Notes on a minibinder for S100-A13

The target is Protein S100-A13.

Target sequence: MAAEPLTELEAAIETVVTTFFTFAGREGRKGSLSVNEFKELVTQQLPHLLKDVGSLDEKMKSLDVNQDSELKFSEYWRLIGELAKEIRKEKALEIRKK

Starting binder sequence: SNLSEEEKAEIEEDIEVLEEMLEGTKEFVEELDEKIEEAEKNGEDEDVVDVYKLLKLLPKGAIQYLRMMIAMLRAMLAS

Computed backbone of the complex, before any changes:
């Protein structure tokens, strides 16, 4: 069965999922992000949205609910949700100026 | 189409990781549902509740995508 092309929203969802999957398997436990993997993900994939974060170590601690120094996929969704809310605020401002 | 034993083991491990991600995504959707219910009970602004409902679309879509990935990998093992 030839795959039908993904819509833009579906492709964005795919990117969110595969980005975590790609970075979380580089060292240690697959399926969660170590401190180093989190920093690599942010630096390589989110440099503009998280450019003003003063400490990535502190950011990871804020997302790491169970404080095990690893970021599970559920905790990664918390980061995505935070970024989505900030983008919504910025886009609302742009729409009013158009 | 011939998978080595090493390749099968890698695919099985990937399936396990994806199943953990699927479960984590379902847990996050449940957390959003709880936040929506709490916001509605507390009489929060309808705009705030609508934001939570819209944010739920991403992880719900990811659940379906993860199911597809798992099914594809399981099909590779069966062939």
């Amino acid at each position: 069965m030839a795959a039908e092309p993904l819509t833009e929203l579906e492709a964005a969802i795919e990117t969110v999922v595969t980005t975590f999957f790609t970075f979380a398997g580089r060292e240690g436990r697959k399926g969660s992000l170590s401190v180093n993997e989190f920093k690599e993900l942010v630096t390589q994939q989110l440099p503009h949205l998280l450019k003003d974060v003063g400490s990535l170590d502190e950011k990871m601690k804020s997302l790491d609910v169970n404080q095990d120094s690893e970021l599970k996929f559920s905790e990664y969704w918390r980061l995505i949700g935070e970024l989505a809310k900030e983008i919504r605020k910025e886009k609302a401002l742009e729409i009013r100026k158009k | 189409s011939n998978l080595s034993e090493e390749e099968k083991a890698e695919i099985e491990e990937d399936i396990e990781v994806l199943e953990e991600m699927l479960e984590g995504t379902k847990e996050f959707v449940e957390e959003l549902d709880e936040k929506i219910e709490e916001a509605e009970k507390n009489g929060e602004d309808e705009d705030v509740v609508d934001v939570y409902k819209l944010l739920k679309l991403l992880p719900k879509g990811a659940i379906q995508y993860l199911r597809m990935m798992i099914a594809m990998l399981r099909a590779m093992l069966a062939s």

Structures and binding effects alike are judged in silico, from a model's view of the interface; nothing here is measured.

The first round tries the substitution Ala62Leu on the starting design, which serves as the incumbent, meaning the best design so far. If Ala62Leu goes ahead, the incumbent is predicted to remain the better binder by a wide margin. Residue 62 sits in the binder's second helix, where the small alanine rests against the target's Trp77. With leucine there, the model no longer settles on a trustworthy arrangement of the two proteins, so new contacts cannot be read. A likely reason is size: leucine may be too bulky for the space beside Trp77. The starting design stays the incumbent.

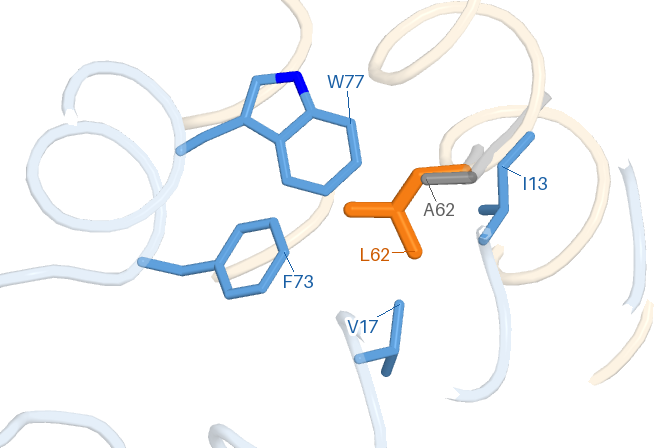
Ala62Leu in close-up, with the old side chain in gray, the new one in orange and the target's Ile13, Val17, Phe73 and Trp77 in blue. Only one of the repeated predictions is pictured each time, with dashes for its possible hydrogen bonds; the discussion ignores those that don't recur across predictions.

The next round makes two substitutions in the binder's first helix, Asp14Asn and Thr25Val. The double variant is predicted to engage the target far less strongly than the incumbent does. In the incumbent, Asp14 lies against the target's Phe21 and forms a salt bridge with its Lys30, while Thr25 both hydrogen-bonds to and packs against Trp77. The variant's pose is too uncertain to show what replaces these contacts. Asparagine has no charge to offer Lys30, and valine's side chain cannot hydrogen-bond, so either loss may contribute; the round does not separate them. The incumbent is unchanged.

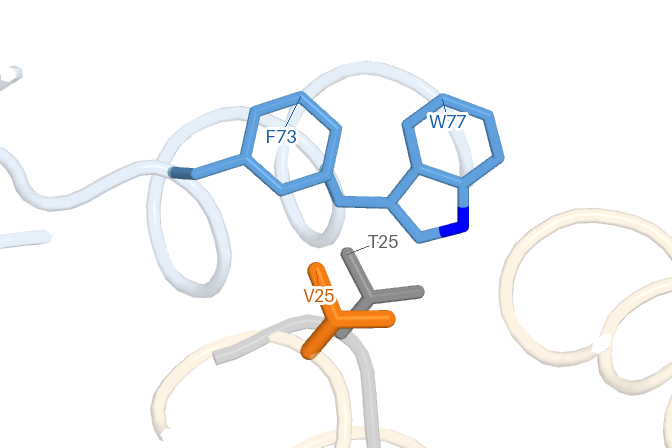
Thr25Val in close-up, with the target's Phe73 and Trp77.

Leu66Ala follows, in the second helix. The variant's affinity for the target is estimated to be far lower than that of the incumbent. Leu66 packs against the target's Val17, one nonpolar side chain on another. Alanine is nonpolar too but much smaller, and the model loses confidence in how the variant docks. The inference is that this spot needs more nonpolar bulk than alanine supplies. The starting design is still the one to build on.

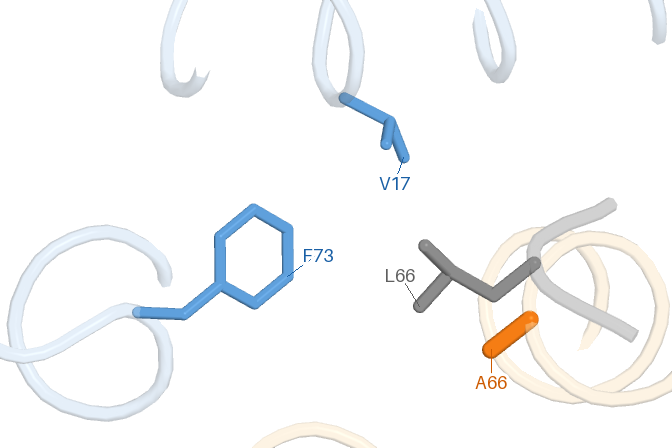
Leu66Ala in close-up, with the target's Val17 and Phe73.

Another round pairs Met21Gln in the first helix with Tyr65Phe in the second. In this binder, the pair is predicted to reduce binding severely. Met21 packs among the target's Phe20, Phe21 and Phe73. Tyr65 hydrogen-bonds to the target's Glu14 and also lies against Glu14, Val17 and Thr18. No reliable pose emerges for the variant. Glutamine puts a polar group among aromatic rings, and phenylalanine gives up the tyrosine hydroxyl; either may hurt, and nothing here says which matters more. The incumbent stands.

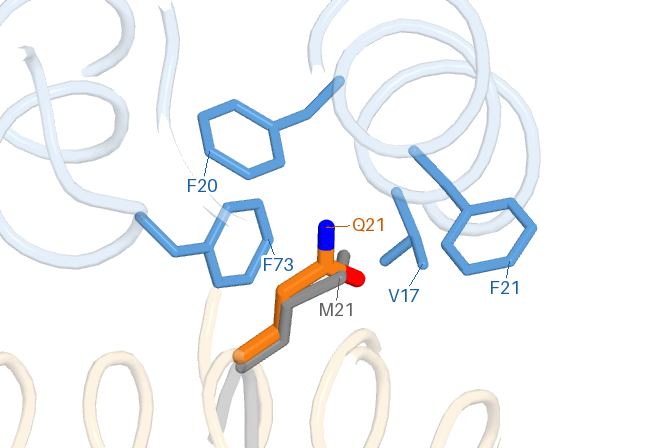
Met21Gln in close-up, the variant laid onto the earlier design's pose, with the target's Val17, Phe20, Phe21 and Phe73.

Now two substitutions go into the second helix, Val48Asp and Pro59Ala. On this prediction, the pair would make binding stronger. Val48 has no steady contact with the target, and Asp48 only grazes Lys85. Pro59 packs against Trp77, and Ala59 keeps that contact. Other gains appear elsewhere: Met21 reaches the target's Val17, Asp47 forms a salt bridge with Arg88, and Leu58 packs on Ile13. An added negative charge probably suits this lysine- and arginine-bearing part of the target, but the two substitutions come together and the credit cannot be divided. The variant carrying both becomes the incumbent.

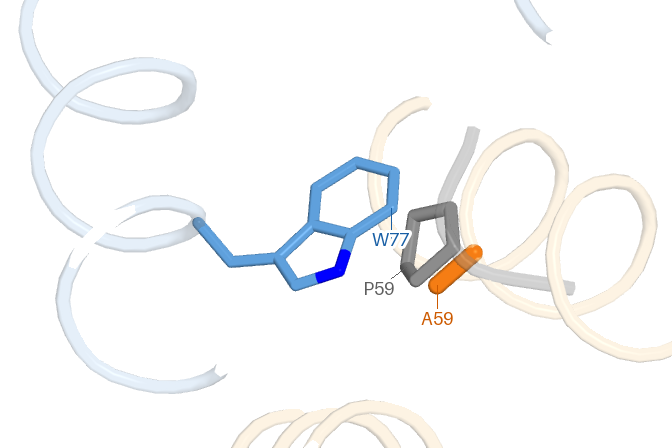
Pro59Ala in close-up, with the target's Trp77.

Residue 66 comes up again, this time as Leu66Phe. If it is engineered into this binder, the target is expected to find it a looser partner. Leucine touches Val17; phenylalanine keeps that contact and adds Phe73. Yet contacts disappear in the first helix: Asp14 from Phe21, Val17 of the binder from the target's Gly31, and Met21 from the target's Val17. The larger ring may fit only by shifting its neighbors, so a local gain does not pay for itself. The incumbent keeps Leu66.

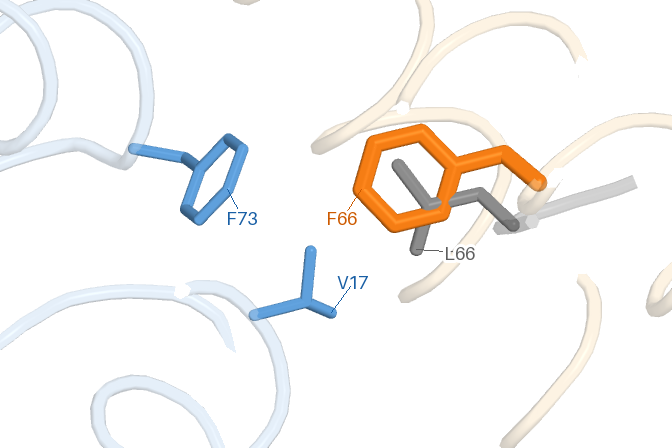
Leu66Phe in close-up, with the target's Val17 and Phe73.

The same position then receives Leu66Gln. If this substitution goes ahead, the incumbent is predicted to outperform the variant by far. Leucine's contact with the target's Val17 is purely nonpolar. Glutamine is of broadly similar length but ends in a polar amide, and the model cannot place the variant with confidence. The likely problem is polarity: the amide gains nothing from a valine. Leu66 is retained.

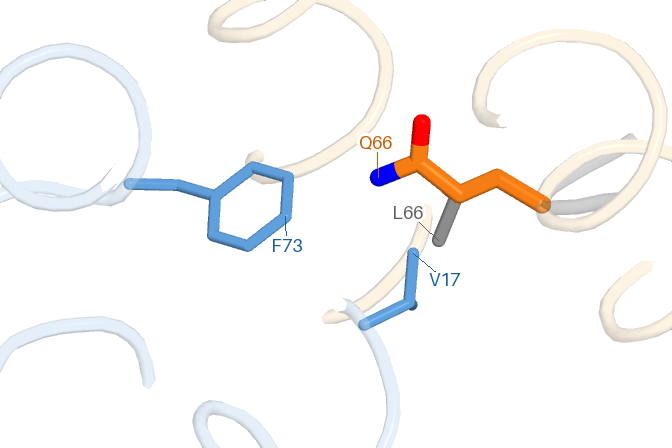
Leu66Gln in close-up, with the target's Val17 and Phe73.

Asp14Lys reverses a charge in the first helix. The variant is predicted to engage the target less strongly than the incumbent does. Asp14 packs on the target's Phe21, and Lys14 does so too, so that contact survives. Met21, however, loses its hold on the target's Val17. The target's Lys30 is close by, and in the starting design it pairs with Asp14, so a second positive charge here is probably unwelcome. The incumbent keeps its aspartate.

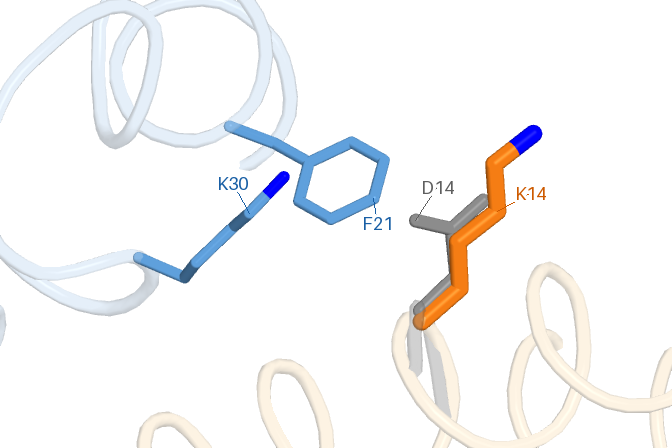
Asp14Lys in close-up, with the target's Phe21 and Lys30.

Gly61Pro is a change within the second helix. The variant's affinity for the target is estimated to be lower than that of the incumbent. Gly61 makes only slight contact with the target's Ile13, whereas Pro61 packs against it properly. In exchange, Met21 lets go of Val17 and Thr25 lets go of Phe73, both on the target. Proline is a poor fit for the middle of a helix, and a small disturbance there could explain why the extra nonpolar contact brings no benefit. Gly61 stays.

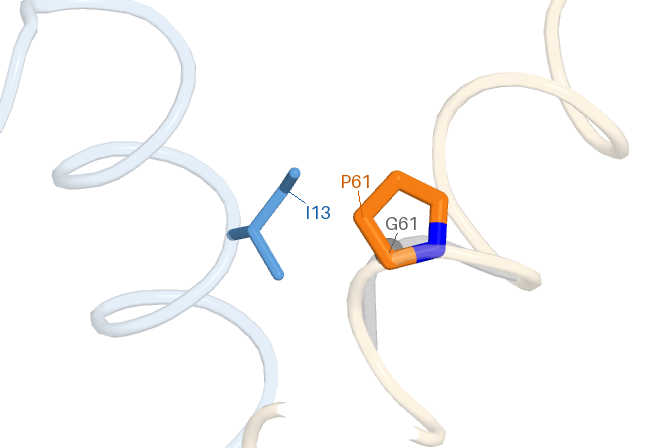
Gly61Pro in close-up, with the target's Ile13.

Phe28Arg replaces an aromatic side chain in the first helix with a charged one. In this binder, it is predicted to reduce binding drastically. Phe28 packs against the target's Trp77, ring against ring. With arginine, no dependable pose is found, so its contacts remain unknown. Arginine gives up the nonpolar ring and brings a positive charge near the target's own Arg78, a plausible double penalty. The incumbent carries on with Phe28.

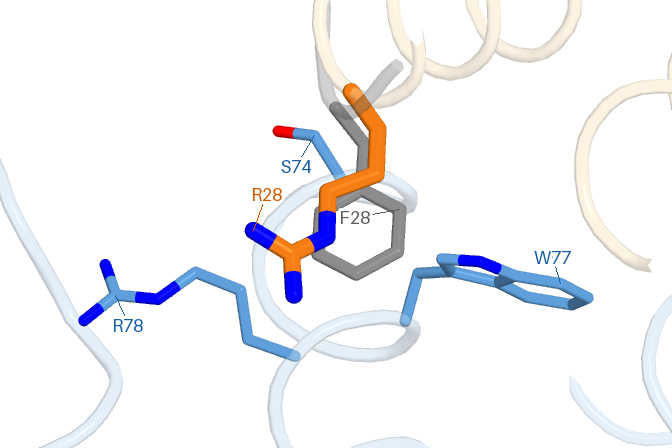
Phe28Arg in close-up, with the target's Ser74, Trp77 and Arg78.

Leu18Phe also falls in the first helix. On this prediction, it would make binding stronger. Leu18 packs against the target's Phe21, and Phe18 does the same, so the partner is unchanged while the side chain becomes larger and aromatic. The one contact lost is between Thr25 and the target's Phe73. A ring facing a ring, with more nonpolar surface, is the probable source of the gain. The variant replaces its parent as the incumbent.

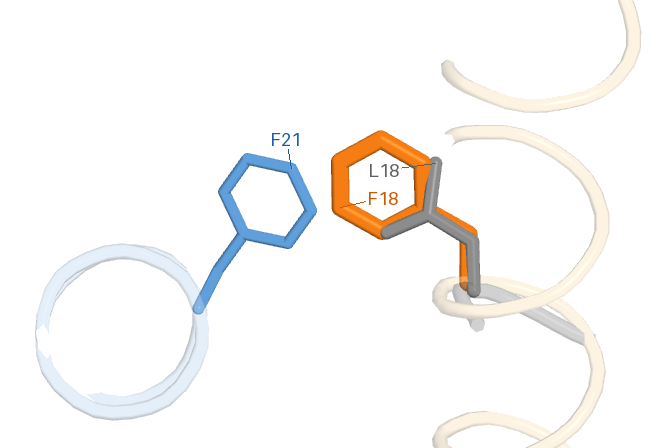
Leu18Phe in close-up, with the target's Phe21.

Ala59Leu revisits the position where proline gave way to alanine. If it is engineered into this binder, the target is expected to find it a much looser partner. Ala59 packs on Trp77, and Leu59 still does; Leu55 joins it there. But Thr25 loses both its hydrogen bond to Trp77 and its packing there, Met21 leaves the target's Val17, and the binder's Lys35 ends up near Arg78, positive beside positive. The larger side chain probably crowds Trp77 and displaces better contacts. Ala59 remains.

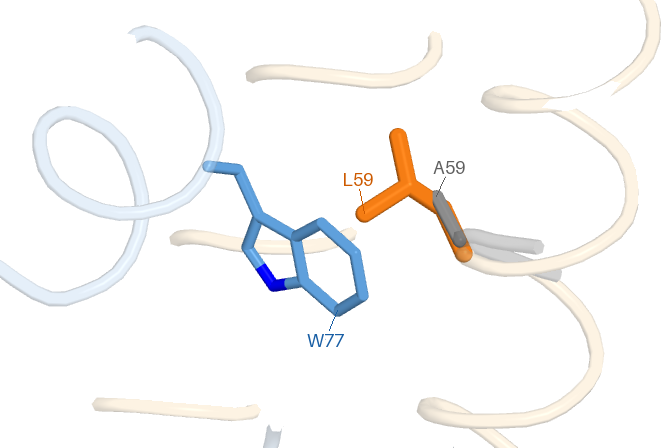
Ala59Leu in close-up, with the target's Trp77.

Glu31Phe trades a charge for a ring in the first helix. If it goes ahead, the incumbent is predicted to be matched, not beaten. Glu31 forms a salt bridge with the target's Arg78; Phe31 packs against that same arginine. Elsewhere, Leu55 loses its contact with the target's Ile80. Arginine can pair with an acid or lie against an aromatic ring, so one kind of contact may simply stand in for the other. With no clear gain, the incumbent retains Glu31.

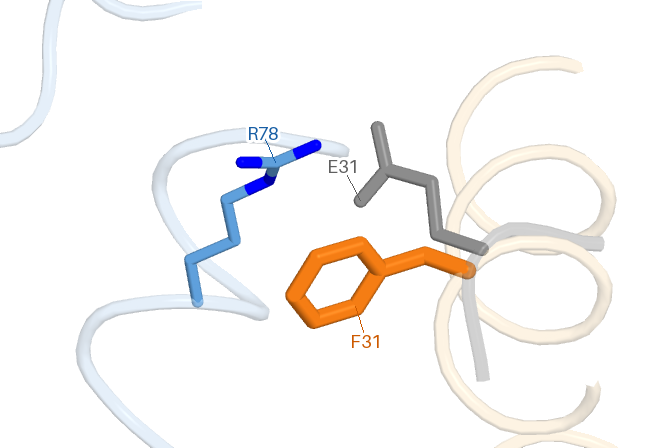
Glu31Phe in close-up, with the target's Arg78.

Leu55Tyr is in the second helix. The variant is predicted to engage the target far less strongly than the incumbent does. Leu55 packs on the target's Ile80 and Gly81. Tyr55 keeps Gly81, and its side chain gains a hydrogen bond to that residue's backbone, but Ile80 is lost, and so is the packing of Asp47 on Arg88. The bulkier, partly polar side chain seems to suit this spot poorly, and one new hydrogen bond does not make up for it. Leu55 is kept.

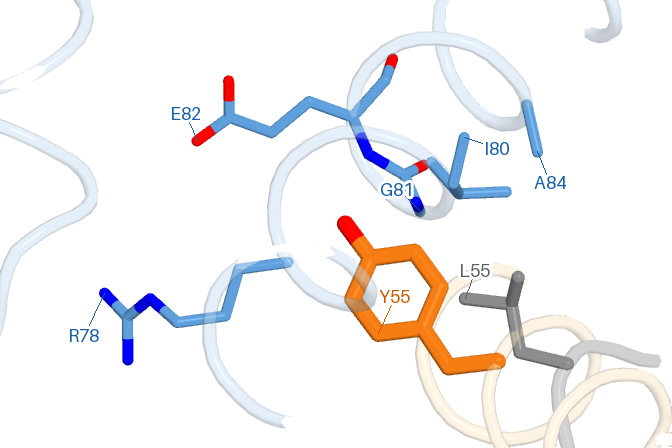
Leu55Tyr in close-up, with the target's Arg78, Ile80, Gly81, Glu82 and Ala84.

Two substitutions arrive together here, Phe18Tyr in the first helix and Val51Pro in the second. The variant's affinity for the target is estimated to be lower than that of the incumbent. Tyr18 still packs on Phe21, as Phe18 does. Val51 touches the target's Ala84, Lys85 and Arg88; Pro51 loses Ala84, and Asp47 no longer packs on Arg88. Proline's tendency to disturb helices is a reasonable suspect, though the added hydroxyl on residue 18 cannot be cleared. Neither substitution is carried forward.

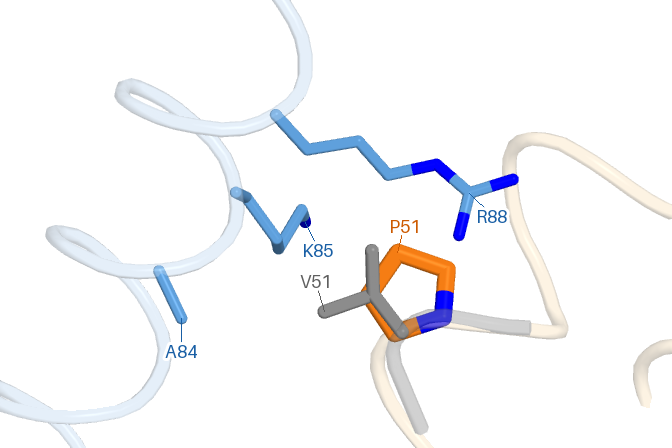
Val51Pro in close-up, with the target's Ala84, Lys85 and Arg88.

Leu54Gln changes a nonpolar residue of the second helix to a polar one. In this binder, it is predicted to boost binding. Leu54 has no steady contact with the target, and Gln54 just brushes Arg88. Other contacts shift: Leu58 gains Ala12 and Tyr65 gains Ile13, while Leu55 loses Ile80 and Tyr65 loses its hydrogen bond to Glu14. A polar side chain may be more at home than leucine near a charged arginine, but the mixed contacts do not fully explain the gain. The variant becomes the incumbent.

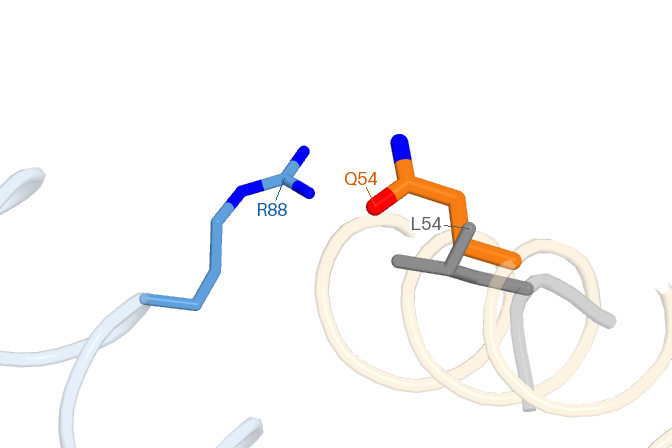
Leu54Gln in close-up, with the target's Arg88.

Glu34Arg and Lys41Ala are both in the first helix. On this prediction, the pair would make binding no different. Neither original residue has a steady contact with the target, and neither replacement acquires one. Both charges change, but apparently too far from the target to matter. The incumbent is left as it is.

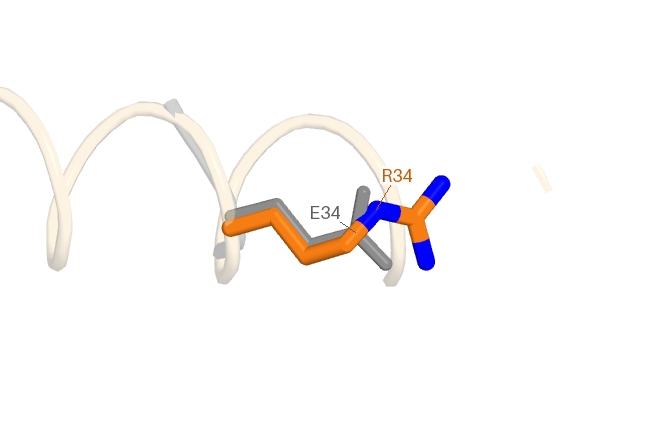
Glu34Arg in close-up, with no target residue close enough to be drawn.

Gly24His in the first helix is combined with Tyr65Lys in the second. If both are engineered into this binder, the target is expected to find it a far looser partner. Gly24 barely meets the target's Ser74, whereas His24 packs on Lys72, Phe73 and Ser74. Tyr65 packs on Ile13, Glu14 and Val17; Lys65 keeps only Glu14, now with a salt bridge. Met69 gains the target's Val17, but Glu31 loses its salt bridge with Arg78. Lysine's charge may not replace tyrosine's nonpolar contacts, though the histidine could share the blame. The incumbent survives.

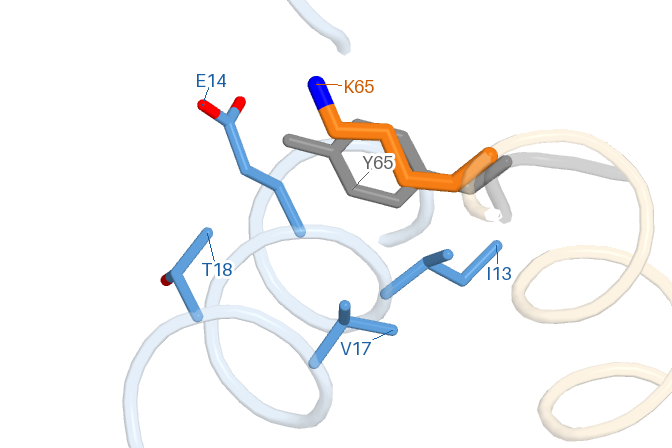
Tyr65Lys in close-up, with the target's Ile13, Glu14, Val17 and Thr18.

The best design overall is therefore the Leu54Gln variant, which also carries Val48Asp, Pro59Ala and Leu18Phe. It is predicted to bind far better than the starting design.

Final binder sequence: SNLSEEEKAEIEEDIEVFEEMLEGTKEFVEELDEKIEEAEKNGEDEDDVDVYKQLKLLAKGAIQYLRMMIAMLRAMLAS

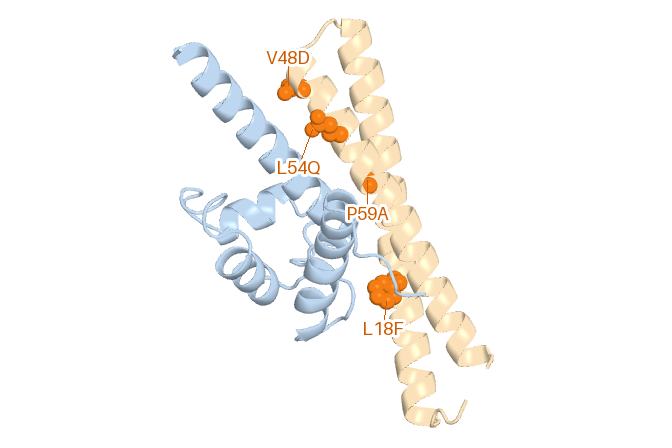
The whole final complex, with the target in pale blue, the binder in pale orange and the side chains that differ from the start as orange spheres.

What the predictions favor against this target is a nonpolar core with charges matched around it. In the first helix, position 18 does better with phenylalanine than leucine against the target's Phe21, and position 28 wants an aromatic ring on Trp77, not a positive charge. Met21 sits well among the phenylalanines, and Thr25 both packs on and hydrogen-bonds to Trp77, but their replacements were tried only in company, so those preferences are less certain.

In the second helix, position 66 calls for leucine: alanine, phenylalanine and glutamine all fare worse. Position 55 prefers leucine to tyrosine. Next to Trp77, positions 59 and 62 should stay small, since leucine is strongly disfavored at both. Glycine beats proline at 61, and proline at 51 is suspect. Tyr65 bridges Ile13, Glu14 and Val17, and both rounds that replace it do badly, though always alongside another substitution.

Around the edge, the target offers positive charges. An acid suits position 14, near Lys30, better than lysine does. Asp47 and Asp50 pair with Arg88 in the final model, and an aspartate at 48 comes with a gain it shares with Pro59Ala. Glutamine is preferred to leucine at 54. At 31, facing Arg78, glutamate and phenylalanine serve about equally well. The things to avoid are bulk against Trp77, polar groups facing Val17 and added positive charge near Lys30 or Arg78. A new contact is no guarantee of improvement: several substitutions here gain one locally and still lose ground because others slip away.